Client: The target is shikimate kinase from Bacteroidota: MRYFITGFMGSGKTYWGKQWSEKFGLKFYDLDEEIEKREGKAVTAIFEEKGEEAFRKMEKETLCTYMKLDNFILSCGGGTPCFHNNMKRMNAQGVTIYIKSPVELLVKRLHTEKETRPLIAGMNDEVLAQFITGKLTEREHFYNQAMYHLPAEFMSLDNFQKIIRRNG

The starting nanobody, numbered sequentially along its chain, is: DVQLVESGGGLVQAGGSLRLSCAASGFKGSNFTSYWGRQAPGKGREWVSGIGDSGSMQAYASSVKGRFTISRDNAKNTLYLQMNNLKPEDTALYYCARAYFDIDRLAYWGQGTQVTVSS

The predicted pose of the binder on its target:
């Protein structure tokens, strides 16, 4: 079975993906890392040299290579579901999971990362909440197409065990 | 090479107005968040105002809300900050920045333009 994890940045996709893969004996992949391996460049270099449109094409192409594999968890980028019908493609080829986070929780998690995240550096929590709410409003209708919605504030290993038993 | 160049700063009396511009060049694509920050001497950086790639996500720090207006002209690839009713505490180096939302460790900064508000 193929499992695809989606959600906003700071929702814990990679952390929980690794925990679940380790517990349930699945291979774990991070899509951005797999794009980097395939292209021989950091994602930041791809954006600088070729722009976002080129990155989104590479993202789709890399994602499509995983449709030939089985028994894995793939952690997607926050934008992955929003481009090139990727959400529809993932739903056709495997099990999609949206880790849904309230804006309040995302603010708390991203607050501790402000010094390493230039985009949000200098924002207070009220401004950060406005910023997250706006972007989430643009993207959430893609995330809501996932087969399973898991609340980030109540995440556990048991959440994924129920999904595996139902699908696998 | 990507470049952000601010202009429109200067000396102005309290209650006055200035319009800052930030000309962008060399960027690939249009899906970026743009914002203005400022830094007064001996103080930390303060986020002032931001605008999303669609123009729909305008946000302002509480210290400037109602006095400052951010806007963008995509045809000129230029970001603006209209500053009205200026106060001495608005004195700072004002800089613009851009980032791709999904690659938030990748941000570009201008060198800034000085705004000085005399009492």
């Amino acid at each position: 079975m193929r499992y695809f994890i989606t959600g906003f940045m700071g929702s814990g996709k990679t952390y929980w993906g690794k925990q679940w893969s380790e517990k349930f004996g699945l291979k774990f992949y991070d899509l951005d890392e797999e794009i980097e391996k395939r292209e021989g460049k950091a994602v930041t270099a791809i954006f600088e040299e070729k722009g976002e449109e080129a990155f989104r094409k590479m993202e789709k192409e890399t994602l499509c290579t995983y449709m030939k594999l089985d028994n894995f968890i793939l952690s997607c980028g926050g934008g992955t579901p929003c481009f090139h019908n990727n959400m529809k493609r993932m739903n056709a080829q495997g099990v999609t999971i949206y880790i849904k986070s309230p804006v309040e929780l995302l603010v708390k998690r991203l607050h501790t990362e402000k010094e390493t995240r230039p985009l949000i550096a200098g924002m207070n929590d009220e401004v950060l909440a406005q910023f997250i709410t706006g972007k989430l409003t643009e993207r959430e209708h893609f995330y809501n197409q996932a087969m399973y919605h898991l609340p980030a504030e109540f995440m556990s290993l048991d959440n994924f065990q129920k999904i595996i038993r139902r699908n696998g | 090479d990507v470049q952000l160049v601010e202009s429109g700063g200067g000396l102005v009396q309290a209650g006055g107005s200035l319009r800052l511009s930030c000309a962008a060049s060399g960027f690939k694509g249009s899906n970026f968040t743009s914002y203005w920050g400022r830094q007064a001497p001996g103080k930390g950086r303060e986020w002032v105002s931001g605008i999303g790639d669609s123009g729909s996500m305008q946000a302002y720090a509480s210290s400037v809300k109602g006095r400052f207006t951010i806007s963008r002209d995509n045809a000129k690839n230029t970001l603006y900050l209209q500053m009205n009713n200026l106060k001495p505490e608005d004195t700072a180096l004002y800089y613009c920045a851009r980032a791709y939302f999904d690659i938030d460790r990748l941000a570009y900064w201008g060198q800034g333009t000085q705004v000085t508000v005399s009492s």

Consultant: Every structure and binding effect we discuss is computed rather than measured.

Client: The first trial changes the binder's methionine 57 to isoleucine in CDR2 and phenylalanine 101 to isoleucine in CDR3. What happens?

Consultant: The pair is expected to reduce affinity. Phe101 nestles among the target's Phe8, Met9, Leu119, Phe131, Lys135 and Arg139, whereas Ile101 reaches only Lys135. Position 57 also trades target Phe131 for Glu138. Isoleucine probably underfills the ring's largely hydrophobic site. The start remains the reference.

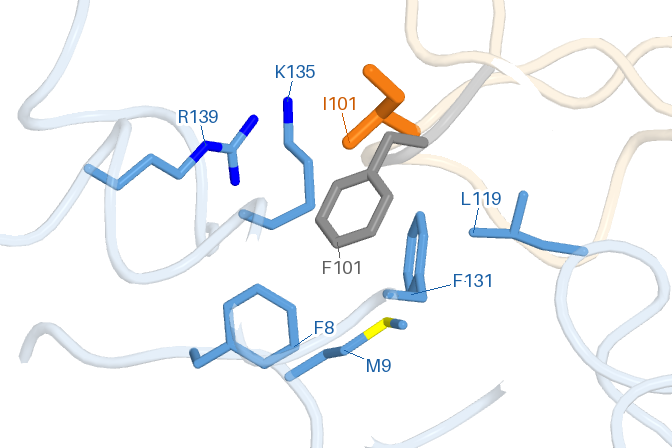
Phenylalanine 101 (gray) to isoleucine (orange), with target Phe8, Met9, Leu119, Phe131 and Lys135 in blue. Throughout, dashed lines are the polar contacts of just the one model drawn; the text counts only contacts that most of the models share.

Client: What about tyrosine 100 to asparagine, aspartate 104 to isoleucine and leucine 106 to glutamate, all in CDR3?

Consultant: That brings a large predicted loss. In the reference, Tyr100 rests on target Phe47, Asp104 pairs with target Arg117, and Leu106 lies against target Thr44 and Glu48. The variant cannot be placed reliably, so repulsion between its Glu106 and target Glu48 is only a possibility.

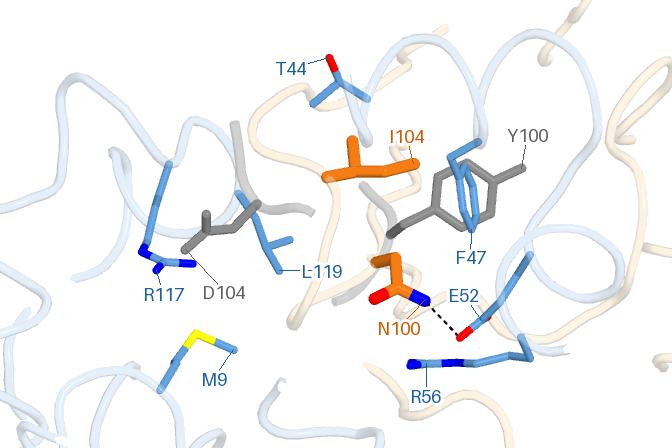
Aspartate 104 to isoleucine and tyrosine 100 to asparagine, with target Phe47, Arg117 and Leu119.

Client: And lysine 28 to threonine in CDR1, with phenylalanine 101 to isoleucine?

Consultant: This design is inferior by the score. Lys28 lies against target Lys50 and Gly51, while the shorter threonine only grazes the surface. Ile101 keeps target Phe8, Leu119 and Lys135 but gives up Met9, Phe131 and Arg139, again suggesting that the ring fits better.

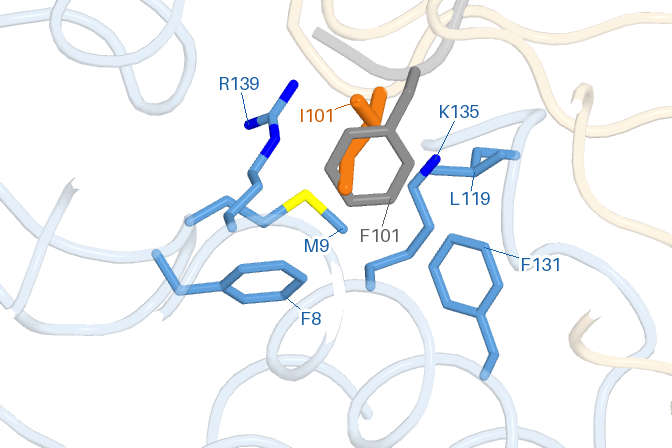
Phenylalanine 101 to isoleucine, among target Phe8, Met9, Leu119, Phe131, Lys135 and Arg139.

Client: How does serine 54 to alanine in CDR2 fare with leucine 106 to glutamate?

Consultant: It is expected to reduce affinity sharply, and no dependable arrangement emerges. Ser54 has only marginal contact with target Glu138 to lose. Glu106 seems the likelier cause, since it would put a negative charge beside target Glu48, but neither change appears alone.

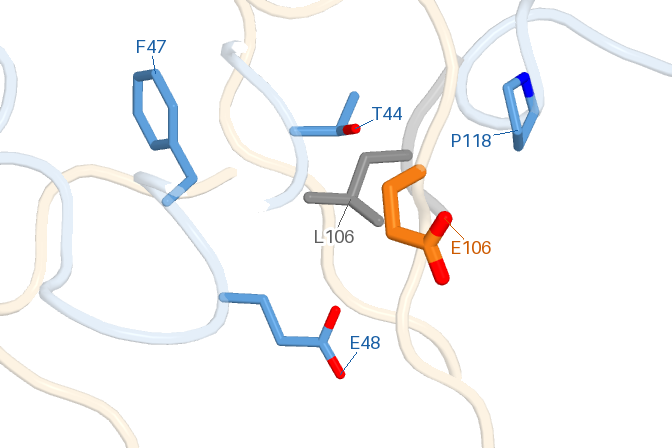
Leucine 106 to glutamate, with target Thr44, Phe47, Glu48 and Pro118.

Client: What follows from alanine 59 to serine in CDR2 and aspartate 102 to asparagine in CDR3?

Consultant: A large predicted loss, with no trustworthy model of the complex. Ala59 merely brushes target Gln130, but Asp102 forms salt bridges with target Arg56 and Arg139, despite nearby Glu52. A neutral amide cannot supply that attraction, which may explain the result.

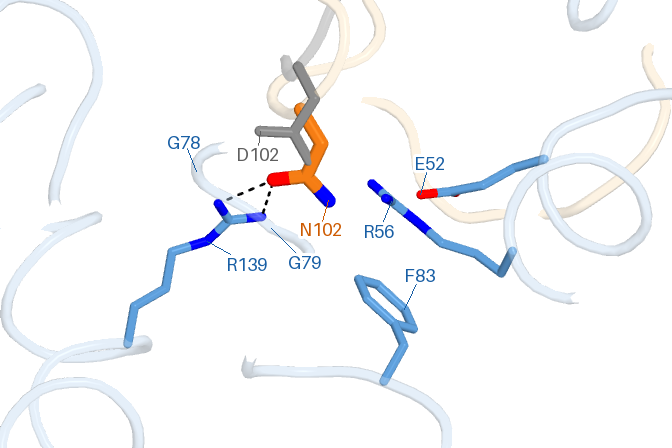
Aspartate 102 to asparagine, with target Glu52, Arg56 and Arg139.

Client: Suppose the changes are methionine 57 to isoleucine and tyrosine 100 to arginine.

Consultant: They are expected to enhance affinity, and both enter the reference. Ile57 keeps methionine's contacts with target Phe131 and Gly134 and adds Lys135, while Arg100 rests on target Phe47 as tyrosine does. Binder Ser56 gains a hydrogen bond to target Glu138, although Asp104 loses its salt bridge to target Arg117. A closer CDR2 fit may contribute, but the credit cannot be divided.

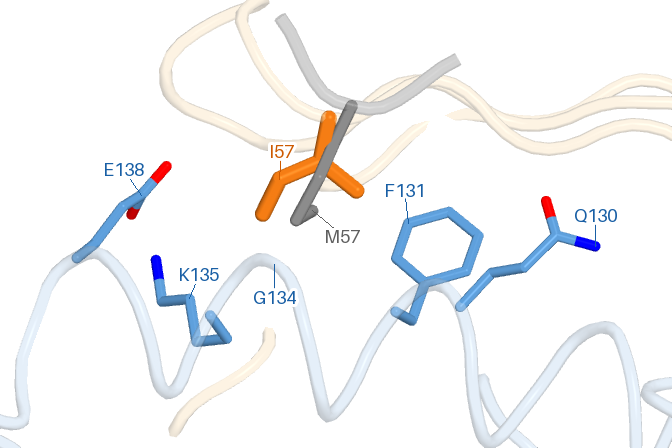
Methionine 57 to isoleucine, with target Phe131, Gly134, Lys135 and Glu138.

Client: What about asparagine 31 to proline in CDR1, with arginine 100 to lysine?

Consultant: The result is far inferior by the score. Asn31 touches and hydrogen-bonds to target Glu52, whereas Pro31 makes no lasting contact. Lys100 retains target Phe47 and even adds a salt bridge to Glu52. Suspicion therefore falls on proline, whose rigid backbone may distort the loop.

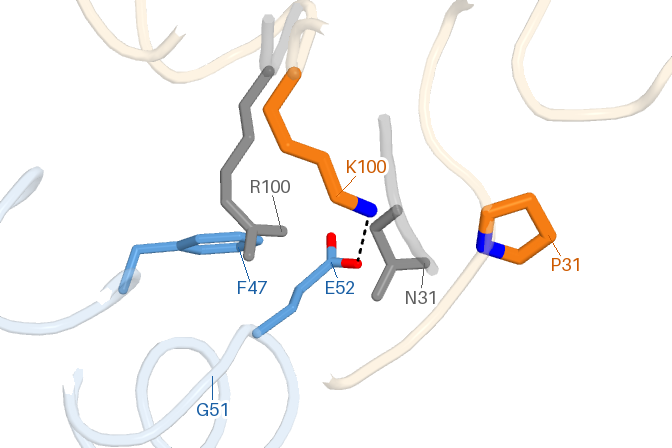
Arginine 100 to lysine and asparagine 31 to proline, with target Phe47, Gly51 and Glu52.

Client: And glycine 52 to serine in CDR2, with leucine 106 to arginine?

Consultant: This is a predicted gain, and both changes carry forward. Ser52, like glycine, only skims target Phe131. Leu106 by now has little contact, while Arg106 forms a salt bridge with target Glu48. Matching that negative charge plausibly helps, even as binder Asn31 loses its hydrogen bond to target Glu52.

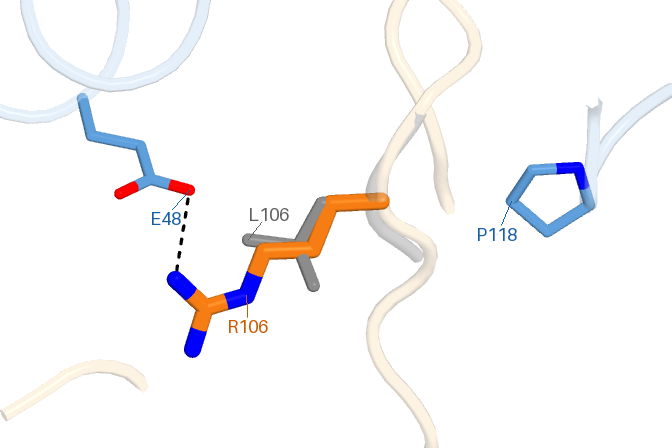
Leucine 106 to arginine, with target Glu48 and Pro118.

Client: How do glutamine 58 to lysine in CDR2 and aspartate 104 to glycine compare?

Consultant: They are expected to reduce affinity. Either residue at 58 hardly meets target Gln130. Asp104, however, now fits against target Arg117, Pro118 and Leu119 and hydrogen-bonds to the backbone of Leu119 and Ile120. Glycine has no side chain to accept such bonds and keeps only faint contact, a likely source of the loss.

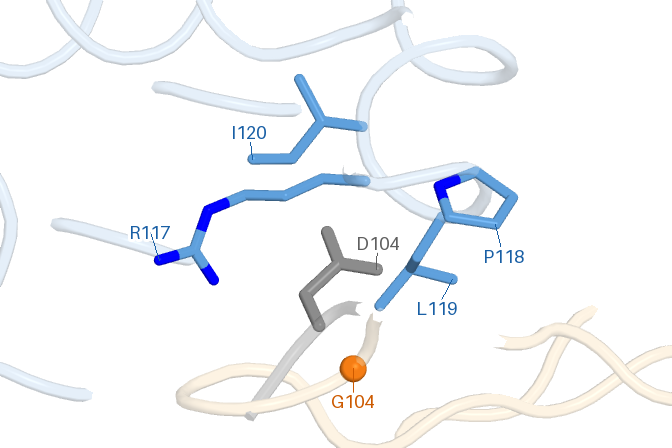
Aspartate 104 to glycine, with target Arg117, Pro118, Leu119 and Ile120.

Client: What comes of lysine 28 to threonine, with arginine 105 to serine in CDR3?

Consultant: The predicted loss is large. Thr28 keeps target Glu49 and adds a hydrogen bond to the backbone of Glu48. But Ser105 gives up arginine's packing on target Thr44 and its bond to the backbone of Thr116. Neighbouring Asp104 also loosens from target Pro118 and Leu119, so the long arginine may steady this stretch of CDR3.

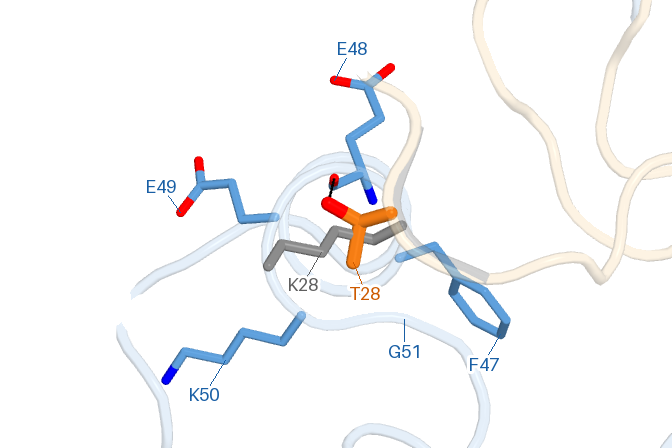
Lysine 28 to threonine, with target Glu48, Glu49 and Lys50.

Client: Consider phenylalanine 32 to tyrosine in CDR1 and serine 54 to aspartate.

Consultant: That pair is expected to reduce affinity greatly. Neither ring at 32 consistently meets the target. Asp54 turns a light touch on target Glu138 into a meeting of negative charges, and binder Ser56 loses its hydrogen bond to that glutamate. Repulsion is a reasonable inference, though Tyr32 could act indirectly.

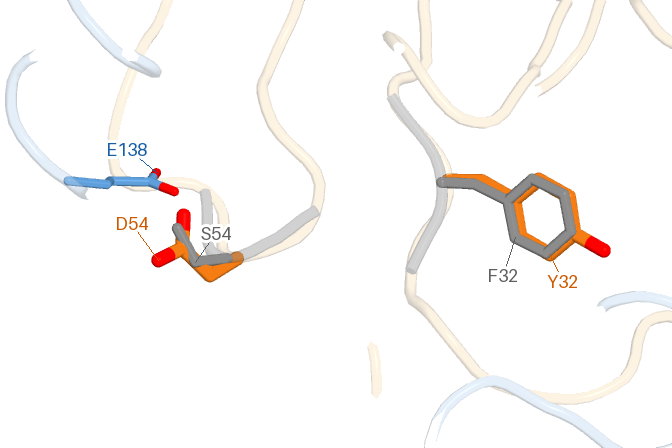
Serine 54 to aspartate and phenylalanine 32 to tyrosine, with target Glu138.

Client: What about asparagine 31 to aspartate, glutamine 58 to lysine and, in CDR3, alanine 107 to valine?

Consultant: This design is superior by the score and becomes the reference. Val107 keeps alanine's contact with target Pro118 and extends to Leu119, a sensible use of extra hydrophobic bulk. Lys58 stays peripheral. Asp31 still lies against target Glu52 despite their like charges, which offers no explanation for a gain. Valine may be responsible, but it is not isolated.

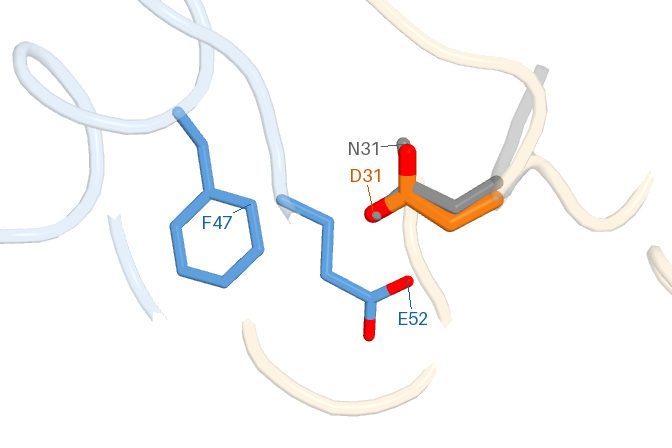
Asparagine 31 to aspartate, with target Phe47 and Glu52.

Client: And aspartate 53 to phenylalanine in CDR2, with alanine 99 to isoleucine in CDR3?

Consultant: Together they give a large predicted loss. Asp53's salt bridge to target Lys135 disappears, and the ring finds no stable partner. Ile99 touches target Leu119 as alanine does, but binder Thr33 and Tyr35 both lose that leucine, perhaps because the larger side chain crowds them out.

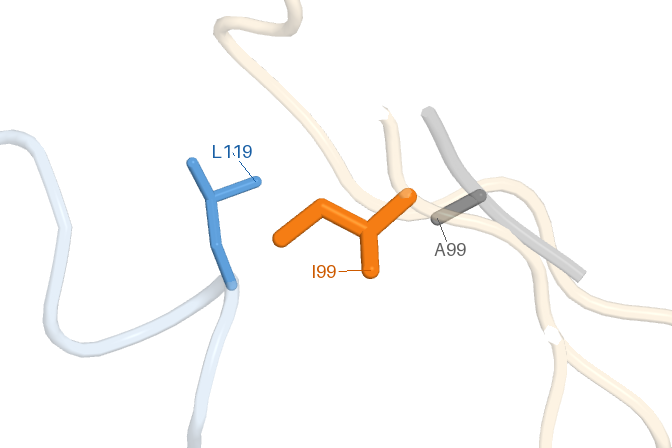
Alanine 99 to isoleucine, with target Leu119.

Client: How does threonine 33 to aspartate in CDR1 do with aspartate 104 to glycine?

Consultant: It is inferior by the score. Asp33 keeps target Phe131, loses Leu119 and pairs with Lys135, but binder Asp53 loses its own bridge to that lysine. This apparent exchange of partners probably cannot compensate for Gly104, which abandons aspartate's packing and hydrogen bonds.

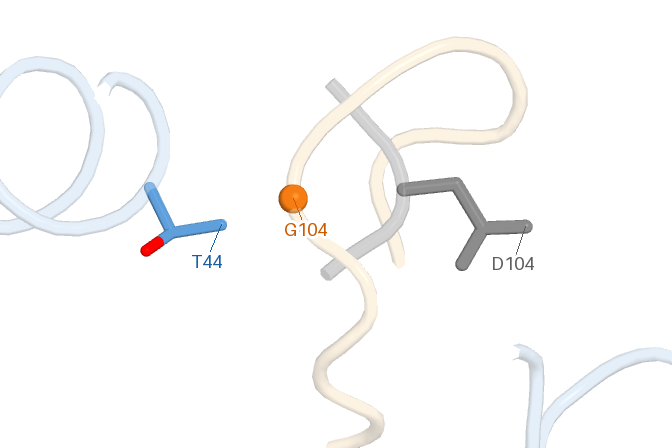
Aspartate 104 to glycine, with target Thr44 and the old binder laid onto the new pose.

Client: What if threonine 33 to aspartate comes with phenylalanine 101 to isoleucine and aspartate 104 to glutamine?

Consultant: The combination is expected to reduce affinity, and the binder shifts position. Asp33 again takes over target Lys135. Ile101 leaves target Phe8 and Met9, lying against Ile120, Leu128 and Phe131. Gln104 lacks aspartate's bonds to the target backbone and only brushes target Val43, Thr44 and Phe47. Disturbing both CDR3 anchors may account for the shift.

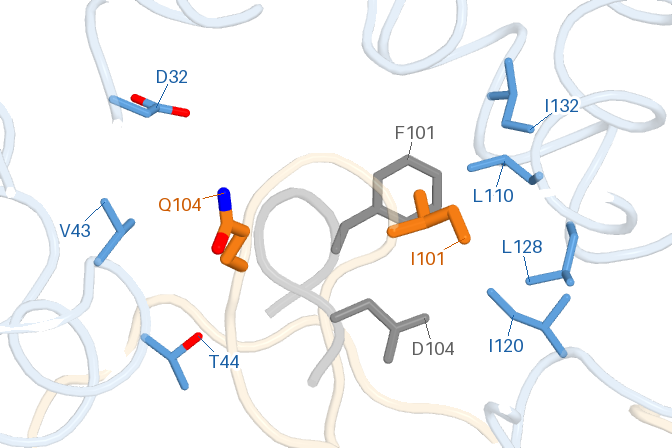
Phenylalanine 101 to isoleucine and aspartate 104 to glutamine, with target Val43, Thr44, Ile120 and Leu128.

Client: And aspartate 53 to asparagine, with arginine 105 to serine?

Consultant: By the score, that is far inferior. Neutral Asn53 removes a like-charge encounter with target Glu138 but forfeits the salt bridge to Lys135. Ser105 scarcely reaches target Thr44 and loses the bond to Thr116. Either change could be costly.

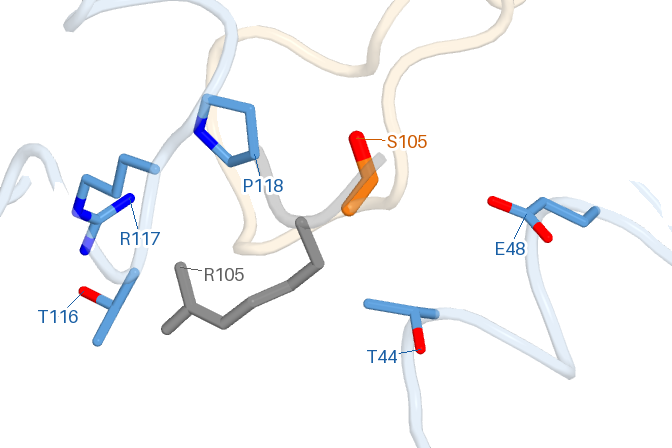
Arginine 105 to serine, with target Thr44, Thr116 and Arg117.

Client: Which design is best overall?

Consultant: The reference from the twelfth trial, a large predicted gain over the start. It carries Asp31, Ser52, Ile57, Lys58, Arg100, Arg106 and Val107: DVQLVESGGGLVQAGGSLRLSCAASGFKGSDFTSYWGRQAPGKGREWVSGISDSGSIKAYASSVKGRFTISRDNAKNTLYLQMNNLKPEDTALYYCARARFDIDRRVYWGQGTQVTVSS

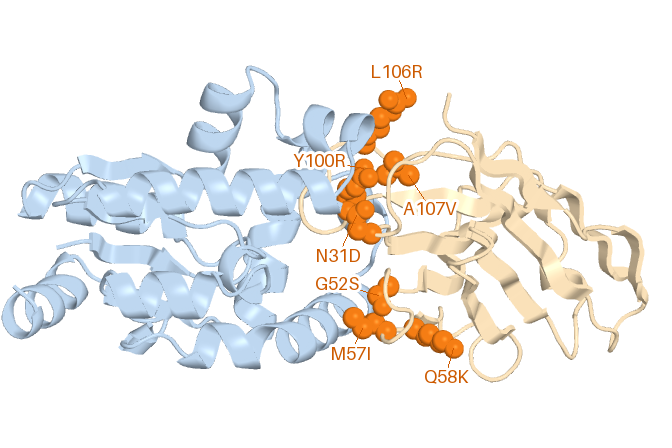
The final complex, with the target pale blue, the binder pale orange and side chains that differ from the start as orange spheres.

Client: What does this target want from a binder?

Consultant: The predictions favor a CDR3 with an aromatic ring at 101 against target Phe8, Met9, Leu119 and Phe131. They favor aspartate at 102 for target Arg139, aspartate at 104 for the backbone of target Leu119 and Ile120, and a long arginine at 105 reaching target Thr116. Binder Arg100 and Ile103 cover target Phe47, while Thr33, Tyr35, Ala99 and Val107 surround target Leu119. In CDR2, they favor Asp53 opposite target Lys135, hydrophobic Ile57 on target Phe131, and serines at 54 and 56 bonding to target Glu138. Arginine looks preferable to glutamate at 106, although its salt bridge does not persist in the final model.

The predictions discourage acids at binder positions 33, 54 and 106, proline at 31, extra bulk at 99, and replacing the anchors at 53, 101, 102, 104 and 105. Because every trial combines changes, each of these preferences remains an inference.